Substitutions in a nanobody directed at a Janibacter DUF4878 protein

A phenylalanine at the very end of the target chain marks the modelled binding site, where it lies among nonpolar side chains from neighboring helices and loops. The target is a DUF4878 domain-containing protein from Janibacter, and the binder is a nanobody. All structures and outcomes here are computed predictions, not laboratory measurements.

Target sequence: MKKIATIIAASALTIGLAGCGGGNDAEKTVETFGQALKDKDFKTVCDTIDPELVKTIEAGSPDGQSCADAMKASEDELTGEIGEDDEINIVKSEIAEDEKTATVTVKNKDDKEQDIKLKKVEDSWKITF

Starting nanobody: QVQLQESGGGLVQAGGSLRLSCAASGRVFFIIMTGWFRQAPGTEREFVAAIETHGGGTYYADSVKGRFTISIDKAKNTVYLQMNSLKPEDTAVYYCAAASLLSFLGSFLYWGQGTQVTVSS

Predicted structure:
């Protein structure tokens, strides 16, 4: 337990790793995405995903709807799968050596792990699918 | 609203092949992953394969690796499951399922009605 707490805690300054207790920027993007879905903050959802996916959503939407407006128009598809106890539970993350791609592993409420892929776009991490 | 329609099931001899199709309609541009699940009578539904709609990543259950191939035709909004070297234990109802961007972390919320695959010895 004591050794695990030292390794895990980002505040272990002798280790100095920002990803140990506070998460890294890729993890923060995943947390922001999940919270935005819960809050129905569709502007933030669209800001956290791959801009190419945003373009696809907008191209498929009538009359030049923004990504956020298209999601708002489809919000009845939020069936309540994101409940109050569906917190994002980040298990680990891996950032590639070139710092252009990352994988964040989360557990869902069924205790199953799922990998979320990200890429860096203009100094920001964006979720890819 | 997304609707999924499976096709391509049927009766086939062991060692044979079938190709299942899953056509998606409705507000399909939010779909981020499509997969196949199967259920034999008296068993739990089990994962077979899935494909990421945009990234192209594929995932397979160990029991089908090397025999089944999942693919996507984005222009037709259709996902295929090519099933080769079929065995009697592959006999099941096969369900197409899809996860939407709006269904947190890729949960499969949309399900087809299922298509029967029967492999005779």
């Amino acid at each position: 337990m004591k050794k695990i707490a030292t390794i895990i805690a980002a505040s272990a300054l002798t280790i100095g790793l920002a990803g140990c207790g506070g998460g890294n920027d890729a993890e923060k993007t995943v947390e922001t995405f999940g919270q935005a879905l819960k809050d129905k903050d569709f502007k933030t959802v669209c800001d956290t995903i791959d801009p190419e996916l945003v373009k696809t959503i907008e191209a498929g939407s009538p009359d030049g709807q923004s990504c956020a407006d298209a999601m708002k128009a489809s919000e009845d598809e939020l069936t309540g799968e994101i409940g109050e106890d569906d917190e994002i539970n980040i298990v680990k993350s891996e950032i590639a050596e070139d710092e252009k791609t990352a994988t964040v592993t989360v557990k869902n409420k069924d205790d199953k792990e799922q990998d979320i892929k990200l890429k860096k776009v203009e100094d920001s991490w964006k979720i890819t699918f | 609203q997304v609707q999924l329609q499976e096709s391509g099931g049927g009766l086939v001899q062991a060692g044979g092949s079938l190709r299942l199709s899953c056509a998606a309609s409705g507000r399909v541009f939010f779909i981020i992953m499509t997969g196949w699940f199967r259920q034999a009578p008296g068993t739990e539904r089990e994962f077979v394969a899935a494909i990421e709609t945009h990234g192209g990543g594929t995932y397979y259950a160990d029991s089908v690796k090397g025999r089944f191939t999942i693919s996507i035709d984005k222009a037709k909004n259709t996902v295929y499951l090519q099933m080769n070297s079929l065995k009697p234990e592959d006999t099941a109802v096969y369900y197409c399922a899809a996860a939407s961007l709006l269904s947190f972390l890729g949960s499969f919320l949309y399900w087809g009605q299922g298509t029967q695959v029967t492999v005779s010895s």

Numbering runs sequentially along each chain and follows no antibody scheme. The binder starts with all three of its binding loops engaged. CDR1 lies against the target helices carrying Ile57 and Met71, CDR2 meets target Lys117 and the terminal Phe129, and CDR3 covers a hydrophobic surface that includes target Phe33, Leu37 and Ile49. Each candidate is compared with the working design, the best one so far.

The first candidate is E52D+F104Y. In CDR2, Glu52 forms a salt bridge with target Lys117 and touches Phe129, while Phe104 in CDR3 rests on target Gly34, Leu37 and Ile88. Predicted binding drops, and the starting design is kept. No reliable pose emerges, so any reason is inferred: the shorter aspartate may not reach the lysine, or the tyrosine hydroxyl may suit its nonpolar surroundings poorly.

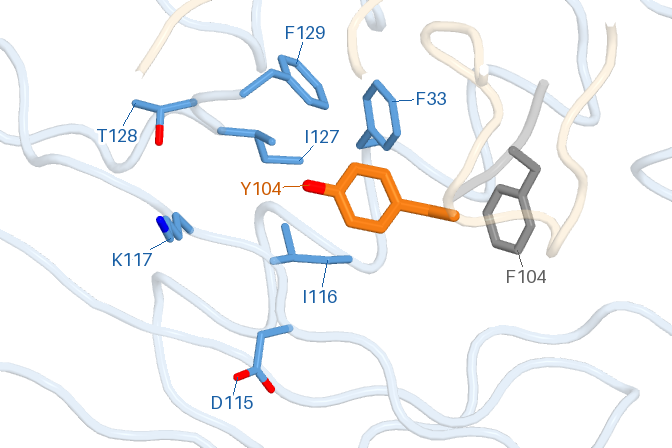
F104Y is overlaid on the earlier pose near target Phe33, Ile116 and Phe129, with the old side chain gray, the new one orange and target residues blue. Throughout, dashed lines are the polar contacts of just the one model drawn; the text counts only contacts that most of the models share.

L101I+F104P changes the same phenylalanine along with CDR3 Leu101, which sits among target Phe33, Ile49, Met71 and Phe129. Modeling suggests that the binder retains its affinity, and the pair is not adopted. Ile101 keeps the leucine's partners, whereas Pro104 only grazes target Asp86. An aromatic ring at 104 thus appears dispensable.

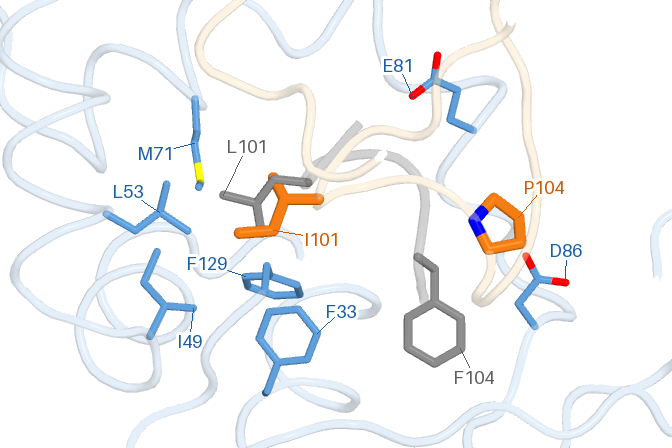
L101I+F104P is shown with target Phe33, Ile49, Met71, Asp86 and Phe129.

G55E+F104M again replaces Phe104, together with CDR2 Gly55, whose backbone hydrogen bonds to that of target Phe129. This variant is predicted to bind about as well, and the working design stands. Met104 covers the same target residues as the ring did. Glu55 keeps the backbone bond and adds a salt bridge to target Lys119, a gain perhaps offset by repulsion from target Asp50.

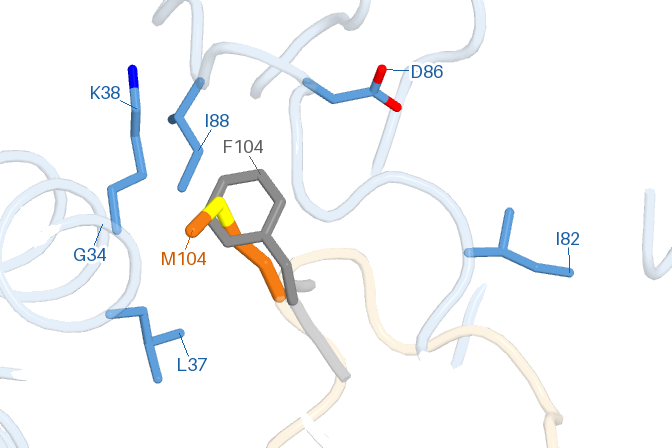
F104M is shown with target Gly34, Leu37 and Ile88.

F29T+F104Y pairs tyrosine at 104 with a change to CDR1 Phe29, which leans on target Ile57. The computed consequence for complex formation is a loss, and neither substitution is kept. The candidate cannot be placed with confidence. Both candidates carrying Tyr104 fare worse, which casts suspicion on its hydroxyl, although threonine also offers Ile57 less surface.

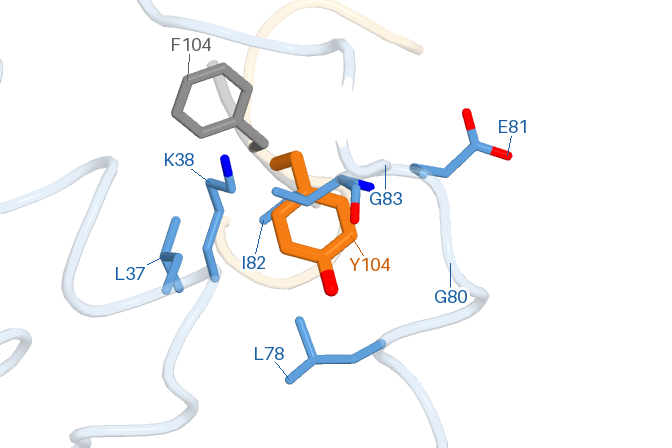
F104Y is overlaid on the earlier pose near target Leu37, Leu78 and Ile82.

In F29Y+L105F, the phenylalanine on target Ile57 changes along with CDR3 Leu105, whose backbone hydrogen bonds to target Gln114. Predicted binding rises, and this becomes the working design. Tyr29 extends from target Ile57 to Gly60, Ser61 and Pro62. Phe105 preserves the hydrogen bond and settles against target Ile88, Val106, Gln114 and Ile116. Both larger side chains cover more of the target, so either or both may be responsible.

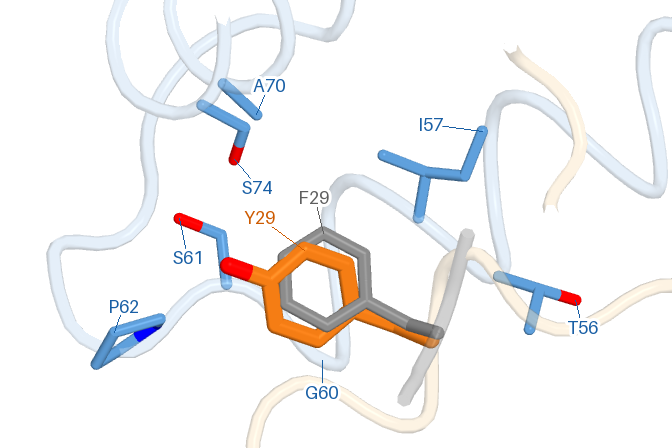
F29Y is shown with target Ile57, Gly60, Ser61 and Pro62.

I32L+G55S alters two neighbors of target Phe129: Ile32 in CDR1, which rests against it, and Gly55, which bonds to its backbone. Modeling suggests that the binder loses affinity, so the pair is set aside. Leu32 still touches Phe129, but Ser55 makes no lasting contact and binder Glu52 slips off that phenylalanine. This looser hold on the chain end may outweigh new contacts from binder Phe104 to target Ile116 and from binder Gly106 to target Gln114.

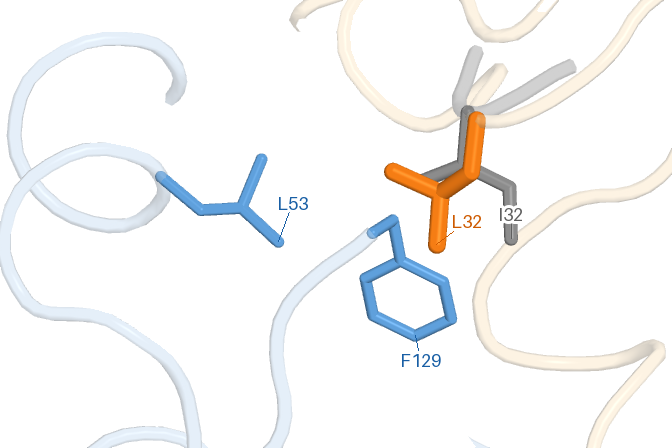
I32L is shown with target Leu53 and Phe129.

F30S+E52W replaces CDR1 Phe30, which spans target Ile57, Ala70, Met71 and Ser74, and Glu52, the partner of target Lys117 and Phe129. The variant is predicted to bind far worse and is discarded. It has no dependable pose. Serine probably leaves the surface between the helices uncovered, while tryptophan gives up the salt bridge and may crowd the chain end.

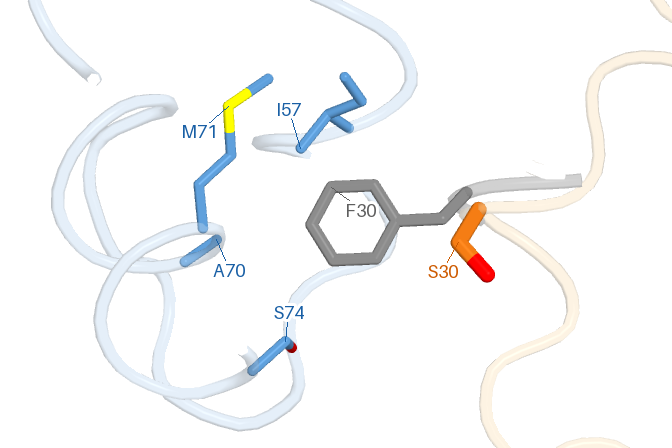
F30S is overlaid on the earlier pose with target Ile57, Ala70, Met71 and Ser74.

I32L+F105L revisits the isoleucine beside target Phe129 and removes the ring lying on target Ile88, Val106, Gln114 and Ile116. The expected effect on complex formation is a large loss, and the working design is unchanged. No trustworthy structure is available. Because I32L accompanies a smaller loss when paired with G55S, the missing ring probably contributes, though neither substitution is tested alone.

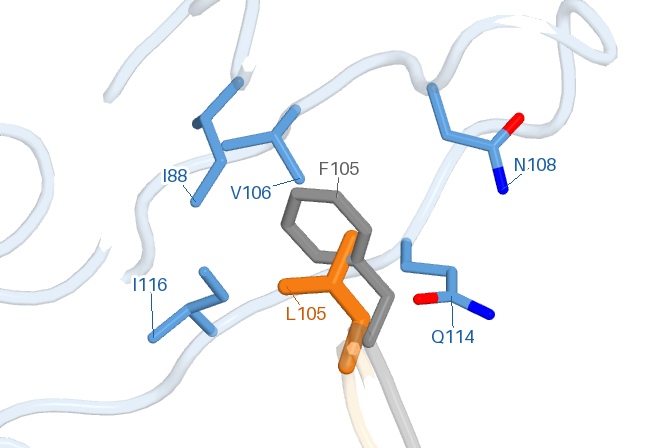
F105L is shown with target Ile88, Val106, Gln114 and Ile116.

F104P+G106E falls within CDR3, where Phe104 now contacts target Asp86 and Ile88, and Gly106 only brushes target Gln114. Modelled binding rises, and both substitutions are carried forward. The binder shifts, bringing Pro104 onto target Phe33 and Leu37 with a backbone hydrogen bond to Gln114. Binder Phe105 loses its own bond to that glutamine but reaches target Ile82, and binder Leu102 leaves target Met71. Glu106 lies against target Glu81, a pairing of like charges that does not explain the gain. Proline may favor a useful loop shape, but its level result alongside L101I suggests that any benefit depends on the surrounding sequence.

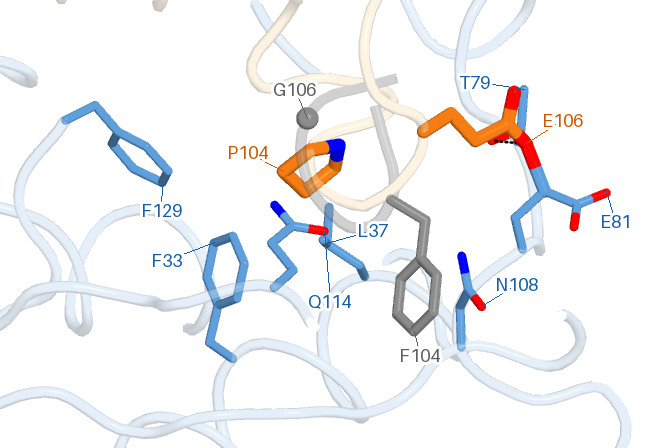
F104P+G106E is shown with target Phe33, Leu37, Glu81 and Gln114.

F30L+F105D exchanges two binder rings, Phe30 on target Ile57, Ala70 and Met71, and Phe105 on target Phe33, Ile82 and Ile116. Modeling indicates that affinity is lost, and both rings stay. In a shifted pose, Leu30 reaches only Ile57, and Asp105 skims target Gly80, Glu81 and Gln114. Reduced hydrophobic burial is the likely cost, and a carboxylate is a poor match for either a nonpolar patch or a neighboring glutamate.

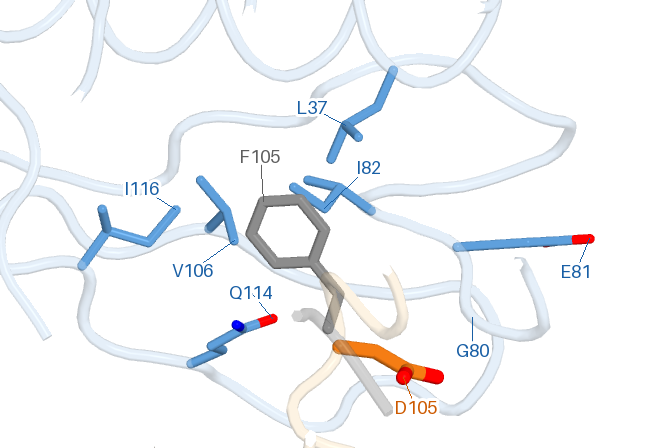
F105D is shown with target Gly80, Glu81, Ile82, Gln114 and Ile116.

E52S+S103R replaces Glu52, still engaged with target Lys117 and Phe129, and CDR3 Ser103, which hydrogen bonds to target Thr79. The variant is predicted to bind better and becomes the working design. The pose moves, and Ser52 hydrogen bonds to the backbone of Phe129. Binder Gly55 gives up its bond to that backbone, and binder Tyr59 loses one to Lys117. Arg103 hardly meets Thr79. A small hydroxyl side chain may fit the chain end well, and arginine may complement this acidic region at a distance, but the contacts alone do not account for the gain.

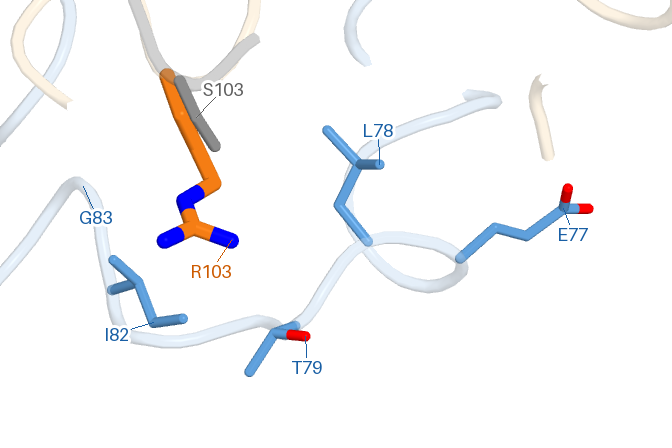
S103R is shown with target Glu77, Leu78 and Thr79.

L101N+S107A changes Leu101, nestled among target Phe33, Ile49, Met71 and Phe129, and CDR3 Ser107, which has no consistent partner. The computed result for complex formation is a large loss, and the candidate is dropped. Its placement is uncertain. The likelier cause is asparagine, whose polar amide would be costly to bury in a pocket that accommodates leucine or isoleucine.

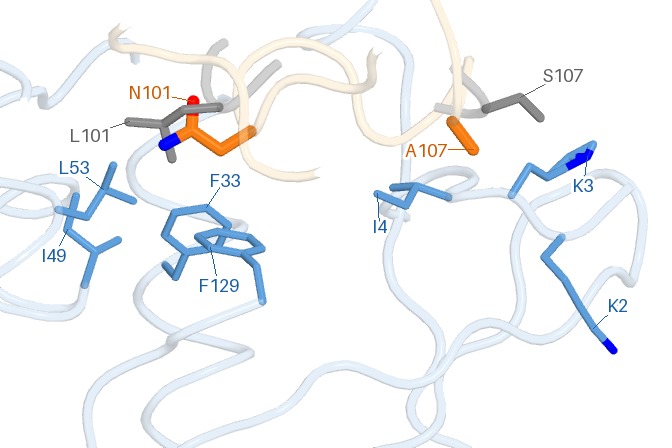
L101N+S107A is overlaid on the earlier pose with target Phe33, Ile49, Leu53 and Phe129.

Y29K+L102G removes Tyr29 from target Thr56, Ile57, Gly60 and Ser61, and CDR3 Leu102 from target Met71, Ser74 and Leu78. Predicted binding drops sharply, and neither change is retained. The model settles on no clear pose. Lysine lacks the flat face of a ring, and glycine would both leave a gap and loosen the loop, so either could be at fault.

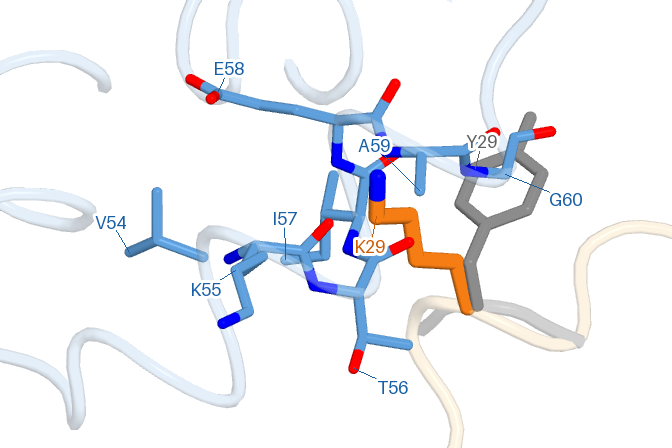
Y29K is overlaid on the earlier pose near target Thr56, Ile57 and Gly60.

Y29F+L102I makes chemically closer replacements at those two positions, which face the same target helices. Modeling suggests that the binder loses much of its affinity, and the working design stands. Phe29 no longer reaches target Thr56, Ile102 keeps the leucine's partners and adds target Glu77, and binder Arg103 gains target Leu78. Such modest differences do not explain so large a loss, though the tyrosine hydroxyl or the leucine's branching may matter.

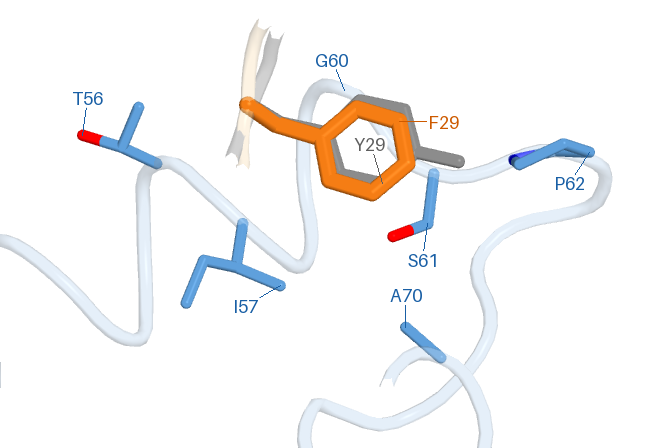
Y29F is shown with target Thr56, Ile57, Gly60 and Ser61.

S107H+F108G alters CDR3 Ser107 and Phe108, neither of which holds a stable contact with the target. The variant is predicted to bind worse and is not adopted. The binder repositions, with His107 on target Lys112 and Gly108 just reaching target Glu81. Binder Arg103 engages target Glu77 and Glu81, and framework Phe37 meets target Ile7. Added contacts evidently need not mean improvement, and Phe108 may support the loop from within the nanobody.

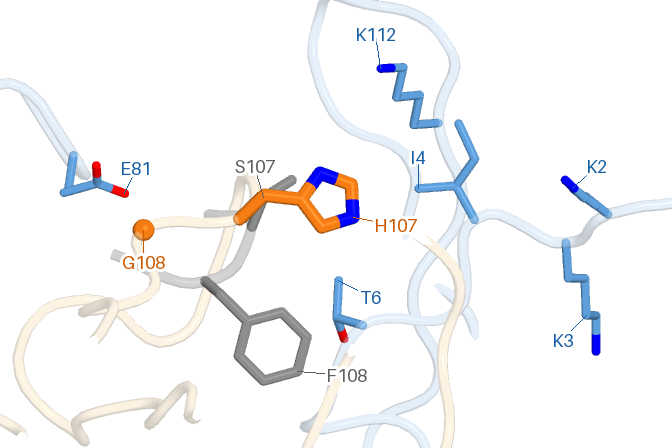
S107H+F108G is shown with target Glu81 and Lys112.

R103I+Y110V replaces Arg103, in glancing contact with target Thr79, and CDR3 Tyr110, which initially bonds to target Glu77 but now has no regular partner. The predicted consequence for complex formation is a large loss, and the pair is rejected. There is no reliable pose, and the old contacts offer little explanation. Lost positive charge or weaker support at the base of the loop are both possible.

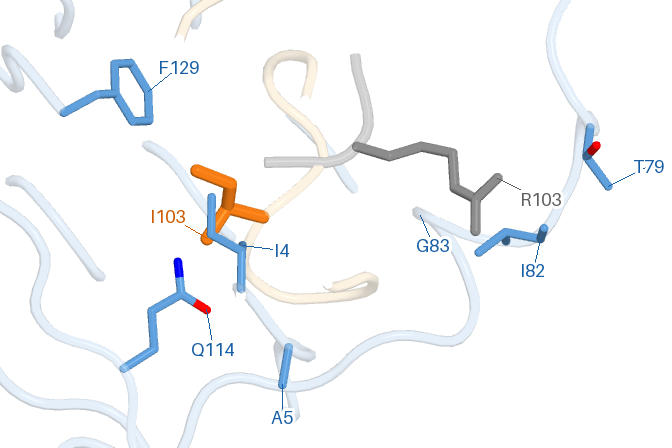
R103I is overlaid on the earlier pose near target Thr79, Ile82 and Gly83.

The best design overall carries F29Y+E52S+S103R+F104P+L105F+G106E. It is predicted to bind far better than the starting nanobody, and its interface is modelled with moderate confidence.

Final nanobody: QVQLQESGGGLVQAGGSLRLSCAASGRVYFIIMTGWFRQAPGTEREFVAAISTHGGGTYYADSVKGRFTISIDKAKNTVYLQMNSLKPEDTAVYYCAAASLLRPFESFLYWGQGTQVTVSS

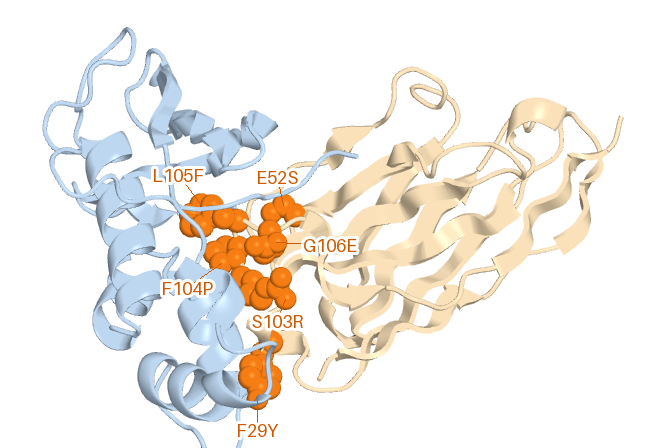
The final complex is shown with the target pale blue, the binder pale orange and the side chains that differ from the start as orange spheres.

Taken together, the predictions favor a binder with a hydrophobic CDR3. Position 101 suits leucine or isoleucine among target Phe33, Ile49, Met71 and Phe129, and position 102 suits leucine against target Met71 and Leu78. Proline at 104 followed by phenylalanine at 105 covers target Phe33, Leu37, Ile88 and Ile116. In CDR1 they favor aromatic rings around target Ile57, tyrosine at 29 and phenylalanine at 30, with the unvaried Arg27 pairing with target Glu77. At target Phe129, the preferred combination is isoleucine at 32 and a serine at 52 that bonds to the backbone.

Because substitutions come in pairs, each of these preferences is an inference, and the roles of binder Arg103 and Glu106 remain unclear. The predictions weigh against small or charged replacements for the rings at 29, 30 and 105, a polar residue at 101, and tyrosine at 104. They also counsel caution with conservative swaps at 29, 32 and 102, and with trimming binder Phe108 or Tyr110 merely because they make no steady contact with the target.